Designing a minibinder against a Shewanella AraC effector-binding domain-containing protein

The target is an AraC effector-binding domain-containing protein from Shewanella, possibly just one domain of it.

Target sequence: MSEIKDVMASPVLVNQAVTGVWGLAVRTSNHAEQDVETQKIAPLWQQLMSRSEVQSNTSSPMYGCYYGYESNHNGEFSVLAGLAAGVSKVVDDGSHLNGLSETNELTELTLAAGKYLCFSAKGEVPGIVISLWGQIWQYFEASHCQFERSYNTDYECYTSMDGVDIYIGVKQRK

Starting binder sequence: SRELKIASASILRGTSQAVIEKGVDLKDWVRKANKVFREIERLYEEDGMPKDEAVDLFYKRAKELLN

Predicted complex (target, then binder):
Amino acid sequence: MSEIKDVMASPVLVNQAVTGVWGLAVRTSNHAEQDVETQKIAPLWQQLMSRSEVQSNTSSPMYGCYYGYESNHNGEFSVLAGLAAGVSKVVDDGSHLNGLSETNELTELTLAAGKYLCFSAKGEVPGIVISLWGQIWQYFEASHCQFERSYNTDYECYTSMDGVDIYIGVKQRK
Amino acid sequence: SRELKIASASILRGTSQAVIEKGVDLKDWVRKANKVFREIERLYEEDGMPKDEAVDLFYKRAKELLN
Repeated sequence: MSEIKDVMASPVLVNQAVTGVWGLAVRTSNHAEQDVETQKIAPLWQQLMSRSEVQSNTSSPMYGCYYGYESNHNGEFSVLAGLAAGVSKVVDDGSHLNGLSETNELTELTLAAGKYLCFSAKGEVPGIVISLWGQIWQYFEASHCQFERSYNTDYECYTSMDGVDIYIGVKQRK
Repeated sequence: SRELKIASASILRGTSQAVIEKGVDLKDWVRKANKVFREIERLYEEDGMPKDEAVDLFYKRAKELLN
């Protein structure tokens, strides 16, 4: 019995509406993320989670967004860590321009509408997220995969303390 | 420790690709990584280890599992 392949639930093809996210962003690459001295994603999350705007919105899902791909997953790309835009927008419109925290400006990102494959898991974090990414890498490398990645926007949605959905932008393979 | 869980999950996205490329058993590696995380979460919550030190330690320890 192959437990690795049998444990994976099949991803679900979904059409997502435009989704706004508000947070902090960096530019990186998978190569840079392999070294503590050059990694940027962990510090990004640490900075986001320290902000009062985020701490006051503990019931909202957290998003990890991947966009601005130079090419494919082997090139540079941007990462935004944040919340749904409607959660923090009022505070930013009125108060953040006056604050000393302007040096850590929040960025608004629009996640593209379109087709995504949604990979979901529930269980012990961080392992379930790491496992999902491993399954994603295997899924798109399969020779008979019916989809290819669009490299427009991809995102993680942390739906609860033990739940995560990862949306991978796709287009139909011809 | 929502902060610690999310930061620790996010930093290993690229590492999961290396796991696959090296032919490491993904299920076994993930099991070990969760065990390491639980140890470090205890250091953070019970012993007061600073959050950024805990995340960096987790990253280092999880990467060592590839070898």

All structures and binding effects here come from a computer model, not from measurement.

1. The starting binder is the current lead, and this design changes its E to N at position 3, where the helix 1 glutamate rests against target M49. Is the edit favourable or unfavourable for binding? Prediction: Neither; it looks neutral. Asparagine also meets M49, which suggests that this contact does not need a negative charge. The edit is not kept.

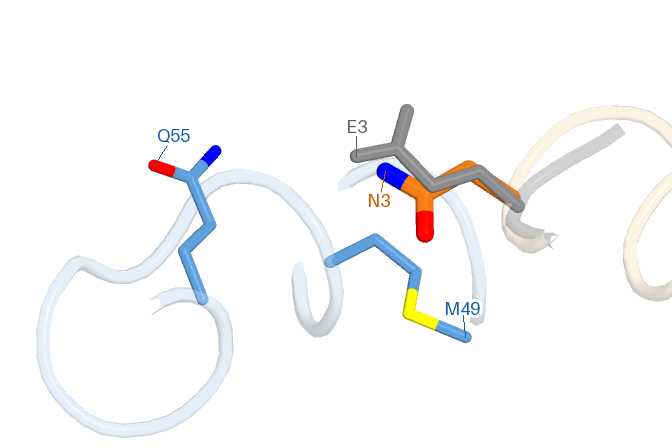
E to N at position 3 near target M49 and Q55, with the old side chain gray, the new one orange and target residues blue. Dashes in these pictures mark polar contacts in a single prediction; a bond that most other predictions lack is treated as absent in the text.

2. The edit is K to I at position 5, where the helix 1 lysine lies against target V125 and M161. Does this design lose or gain affinity relative to the current lead? Prediction: It loses affinity. Isoleucine touches the same residues, so the contacts do not explain the loss. Lysine's charge, flexibility or greater preference for a helix may matter, and it stays.

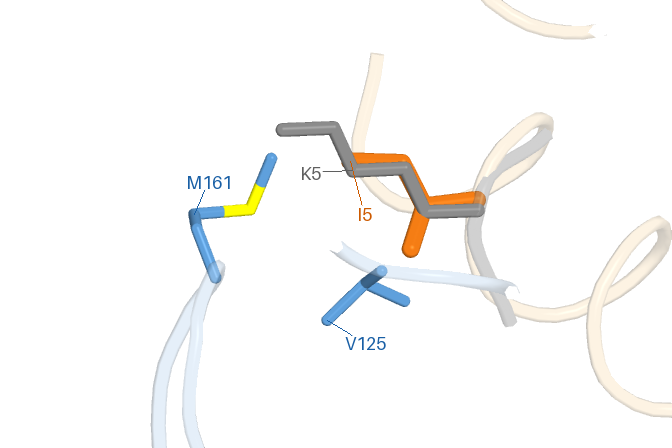
K to I at position 5, with target V125 and M161.

3. Binder L26, in helix 2, touches target G134. Would a design with L to T at position 26 be preferred over the current lead? Prediction: No; neither binds better. The smaller, more polar threonine has no lasting target contact. Elsewhere, binder L12 gains a contact with target P126 and binder F58 loses its own. The G134 contact seems dispensable, but the edit is not kept.

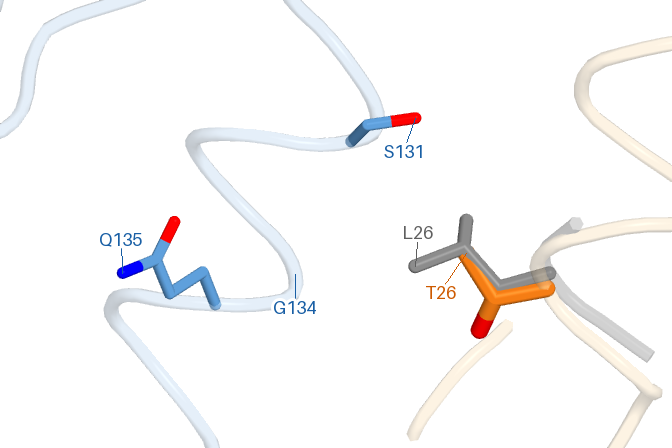
L to T at position 26, with target S131, G134 and Q135.

4. Binder S10, in helix 1, sits against target W45 and hydrogen-bonds to it. Is S to Y at position 10 favourable or unfavourable? Prediction: Neither. Tyrosine reaches target I41, A42, W45, E156 and Y158, hydrogen-bonding to E156 and Y158, while binder R2 loses its hydrogen bonds to the backbone of target T58 and S60. Gains and losses may cancel, and serine stays.

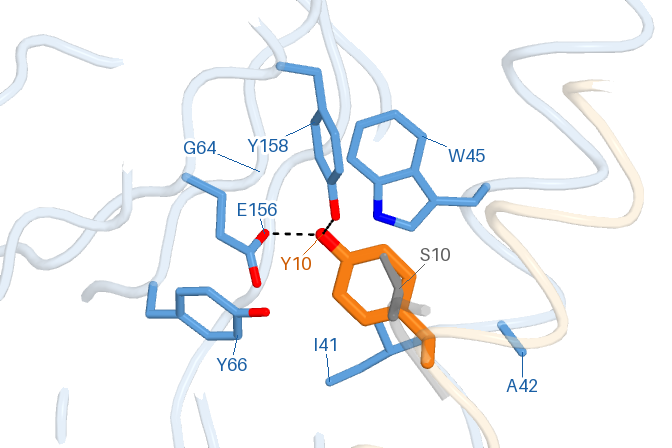
S to Y at position 10, with target residues including I41, A42, W45, E156 and Y158.

5. This design has F to P at position 58, replacing a helix 3 ring that touches target P126. Is affinity lost or gained? Prediction: It is lost, and the model cannot place the binder reliably. Designs 3 and 4 give up this ring's contact at no apparent cost, so proline more likely disturbs helix 3 or the binder's core. Phenylalanine stays.

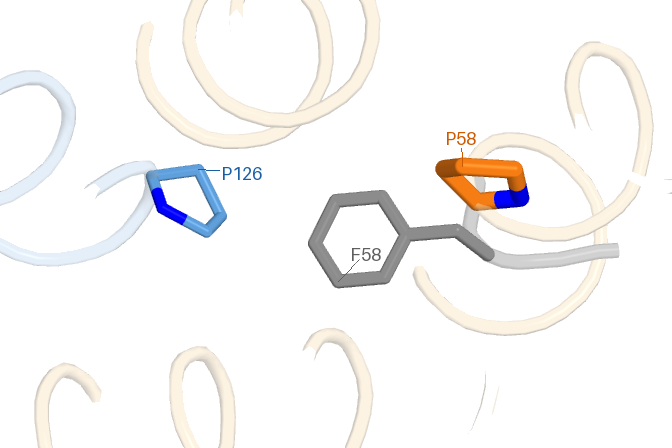
F to P at position 58, laid onto the earlier design's pose, with target P126.

6. The edit is K to V at position 5, again replacing the lysine beside target V125 and M161. Would this design be preferred for engaging the target? Prediction: No, the current lead binds better. No dependable bound arrangement emerges, so new contacts cannot be read. Valine and isoleucine are both uncharged and branch close to the backbone, and either feature could be unwelcome at this helical position. Lysine stays.

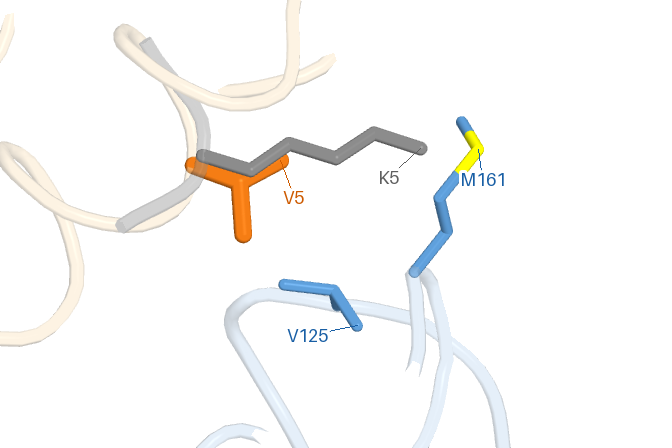
K to V at position 5, with target V125 and M161.

7. Binder S16, in helix 1, touches target W133 and hydrogen-bonds to target W137. Is S to L at position 16 favourable or unfavourable for binding? Prediction: Favourable, by a large margin. Leucine gives up the hydrogen bond and lies against both tryptophans, whose broad rings probably suit a larger nonpolar partner. Among other shifts, binder L12 now meets target P126 and binder Y59 hydrogen-bonds to the backbone of target V36. This design becomes the current lead.

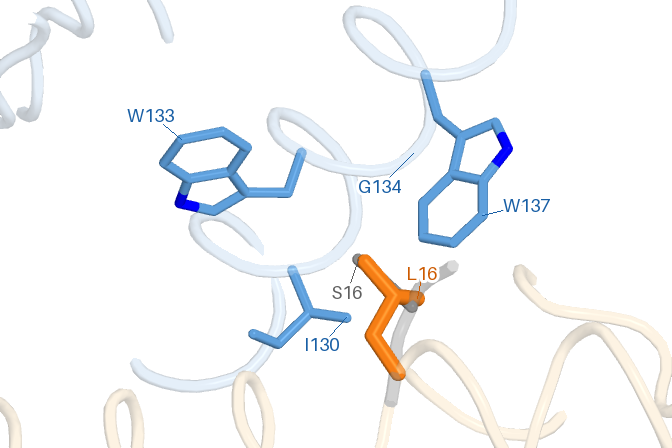
S to L at position 16, with target I130, W133, G134 and W137.

8. Binder F37, in helix 2, rests on target P126. Does F to V at position 37 lose or gain affinity relative to the current lead? Prediction: It loses affinity. Valine still reaches P126, but it probably covers the proline less well than an aromatic ring does, and it may also support the helix less well. Phenylalanine stays.

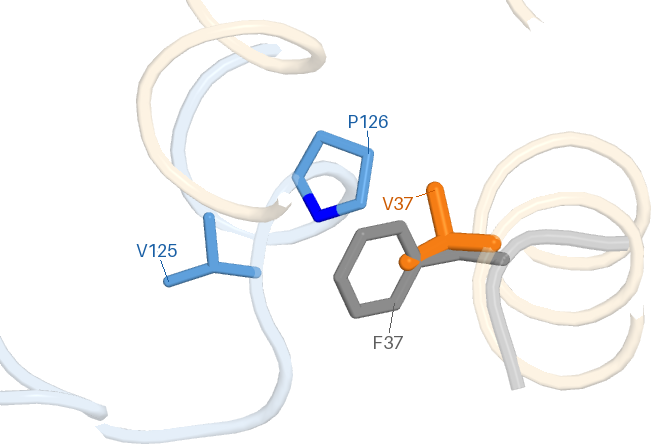
F to V at position 37, with target V125 and P126.

9. The edit is T to Q at position 15, a helix 1 site with no consistent target contact. Would this design be preferred over the current lead? Prediction: Yes, it binds better. Glutamine has no consistent contact either, but binder R13 gains a hydrogen bond to target N30, and binder Y59 meets target Q39. The benefit is probably indirect, perhaps because glutamine favours a helix more than threonine does. The current lead now carries Q15 and L16.

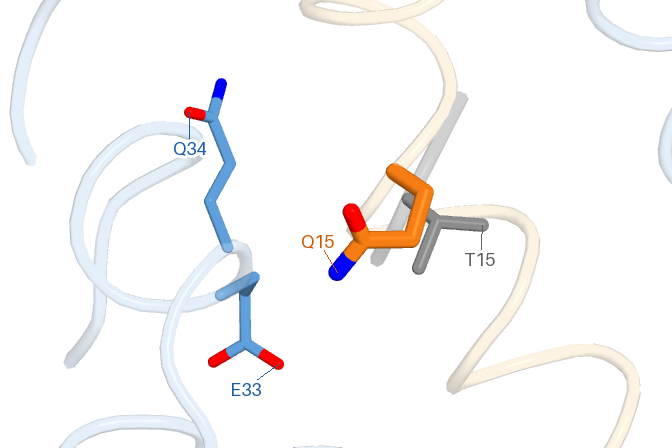
T to Q at position 15, with target E33 and Q34.

10. Binder K51, in helix 3, has no regular partner on the target. Is K to L at position 51 favourable or unfavourable? Prediction: Neither; it looks neutral. Leucine only grazes target Q46, probably burying too little surface to matter. The current lead is unchanged.

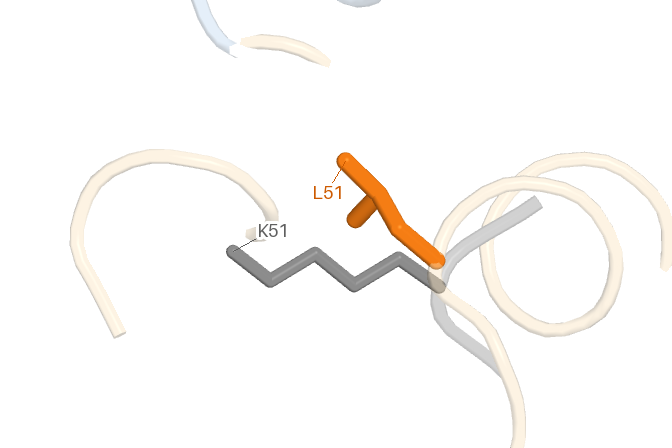
K to L at position 51, with no target residue near enough to be drawn.

11. In the current lead, binder Q17 in helix 1 lies against target W137. Does Q to P at position 17 lose or gain affinity? Prediction: Neither gain nor loss. Proline touches target N30 instead, and binder L16 loses its contact with W137. Proline often disrupts helices, and the contacts do not explain why it is tolerated here. The edit is not kept.

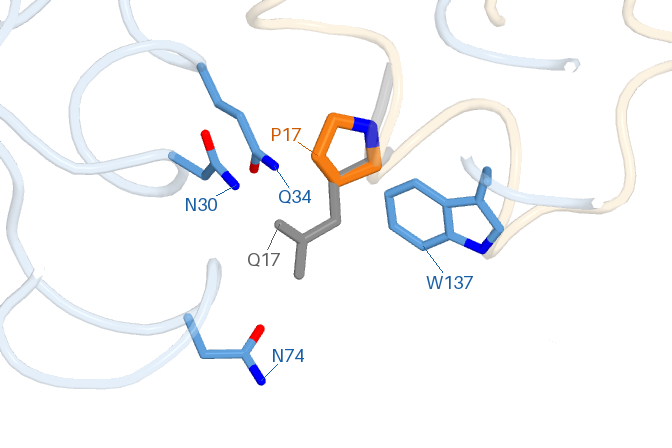
Q to P at position 17, with target N30, Q34, N74 and W137.

12. Binder G14, in helix 1, only brushes target N30, E33 and Q34. Would a design with G to A at position 14 be preferred over the current lead? Prediction: No; neither binds better. Alanine settles against E33 and some contacts form elsewhere, but others disappear, including the hydrogen bond from binder R13 to target N30. These shifts may offset one another, and glycine stays.

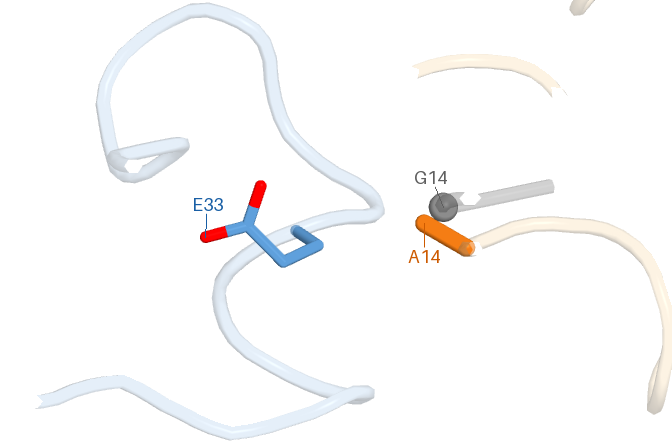
G to A at position 14, with target E33.

13. This design has K to M at position 51, replacing the helix 3 lysine that lacks a lasting target contact. Is the edit favourable or unfavourable for binding? Prediction: Neither. Methionine also finds no lasting partner. Together with the leucine design, this suggests that position 51 lies outside the working interface. Lysine stays.

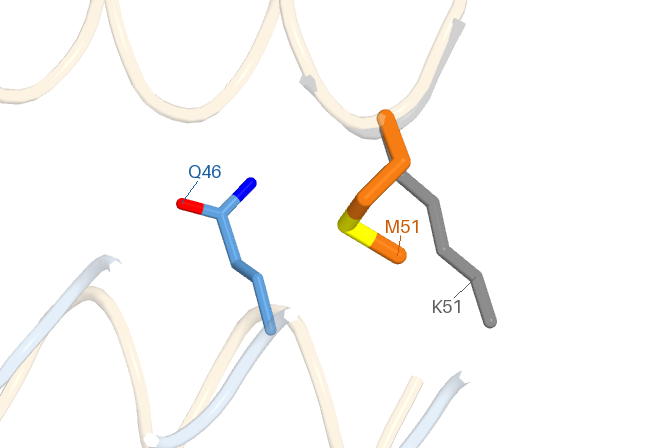
K to M at position 51, with target Q46.

14. Binder V55, in helix 3, touches target Q46. With V to F at position 55, is affinity lost or gained? Prediction: Neither gain nor loss. Phenylalanine also touches Q46, while binder D52 loses its hydrogen bond to that residue. A larger nonpolar group seems to offer little beside this polar side chain, and valine stays.

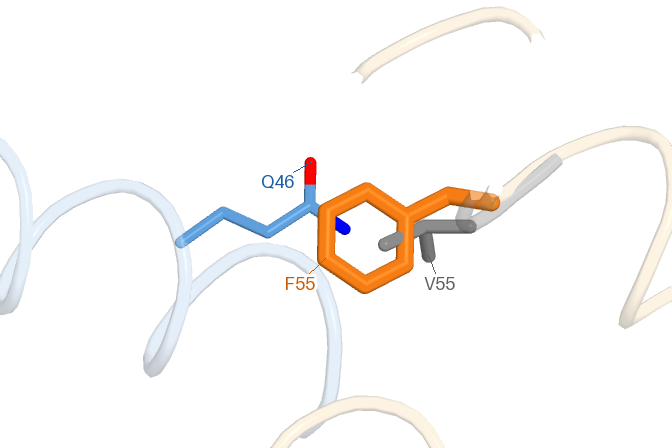
V to F at position 55, with target Q46.

15. The edit is W to Y at position 29, where the helix 2 tryptophan leans on target I130. Would this design be preferred for engaging the target? Prediction: Yes, it binds better. Tyrosine keeps the contact. Binder L16 and L26 now also reach I130 as binder V30 leaves it, and L16 adds target G134. The smaller ring may let its neighbours fit more closely around this nonpolar patch. Y29 joins Q15 and L16 in the current lead.

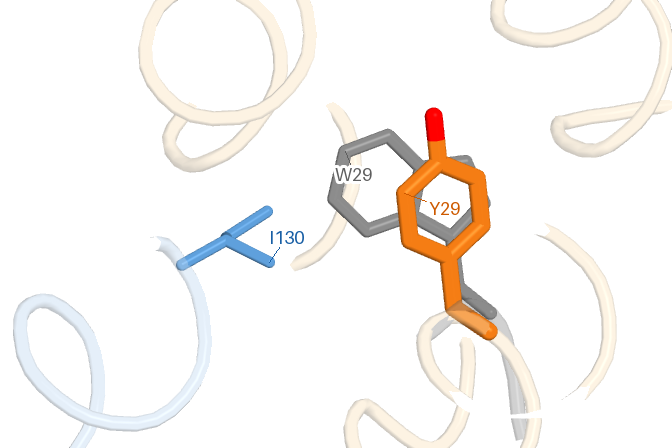
W to Y at position 29, with target I130.

16. Binder R2, in helix 1, hydrogen-bonds to the backbone of target T58 and S60 and lies against target M62 and M161. Is R to E at position 2 favourable or unfavourable? Prediction: Neither; it looks neutral. Glutamate lacks those hydrogen bonds and touches target M49 and M161. The bonds may be worth little at the end of the helix, where water could replace them. Arginine stays.

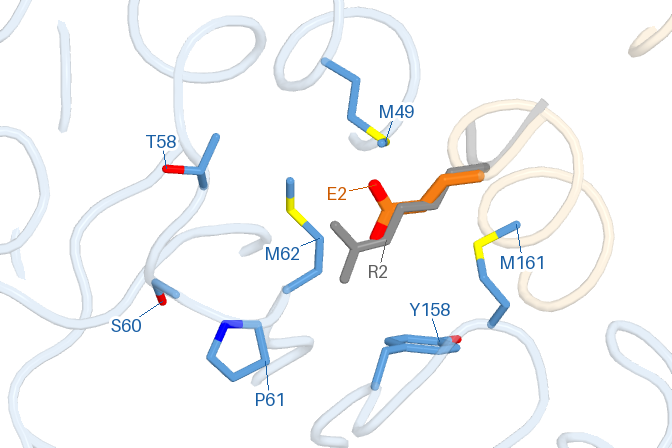
R to E at position 2, with target residues including M49, T58, S60, M62 and M161.

17. Binder K63, in helix 3, hydrogen-bonds to the backbone of target Q34. Does K to S at position 63 lose or gain affinity relative to the current lead? Prediction: Neither gain nor loss. The shorter serine makes no sustained target contact, which suggests that the flexible lysine's hydrogen bond contributes little. The edit is not kept.

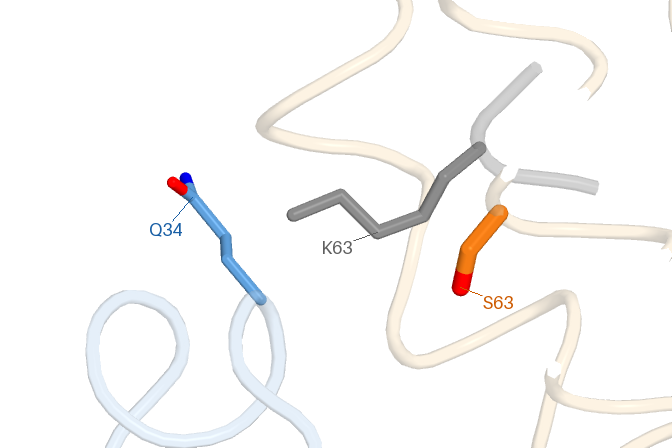
K to S at position 63, with target Q34.

The best design overall is design 15, which is predicted to bind far better than the starting binder. It combines T to Q at position 15, S to L at position 16 and W to Y at position 29.

Final binder sequence: SRELKIASASILRGQLQAVIEKGVDLKDYVRKANKVFREIERLYEEDGMPKDEAVDLFYKRAKELLN

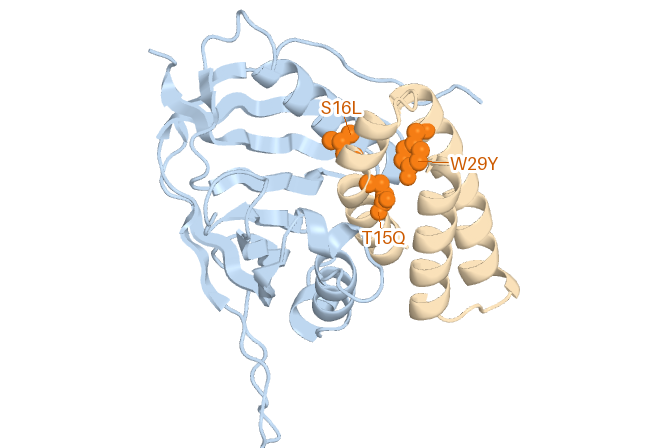
The whole final complex, with the target pale blue, the binder pale orange and the side chains that differ from the start as orange spheres.

The predictions favour a binder that covers the target's nonpolar surface from P126 through I130 to W133 and W137. The strongest preference is for leucine over serine at binder position 16, against the tryptophans. They also favour tyrosine over tryptophan at position 29, beside target I130, and phenylalanine at position 37, on target P126. Lysine is preferred at position 5, as is glutamine over threonine at position 15, despite its lack of a lasting target contact.

The modelled interface also rests on binder I6, against target W45, M49, M62 and Y158, and on binder A9 and L12 near target P126. Binder R13 hydrogen-bonds to target N30 and Y66, binder R38 forms a salt bridge with target E124, and binder Y59 hydrogen-bonds to the target backbone from E33 to V36. These positions are not varied here, so their preferences are untested.

The predictions argue against isoleucine or valine at binder position 5, valine at 37 and proline at 58. They are indifferent to the edits tried at positions 2, 3, 10, 14, 17, 26, 51, 55 and 63, even where contacts are added. What they appear to reward most is a close nonpolar fit, supported by well-formed helices.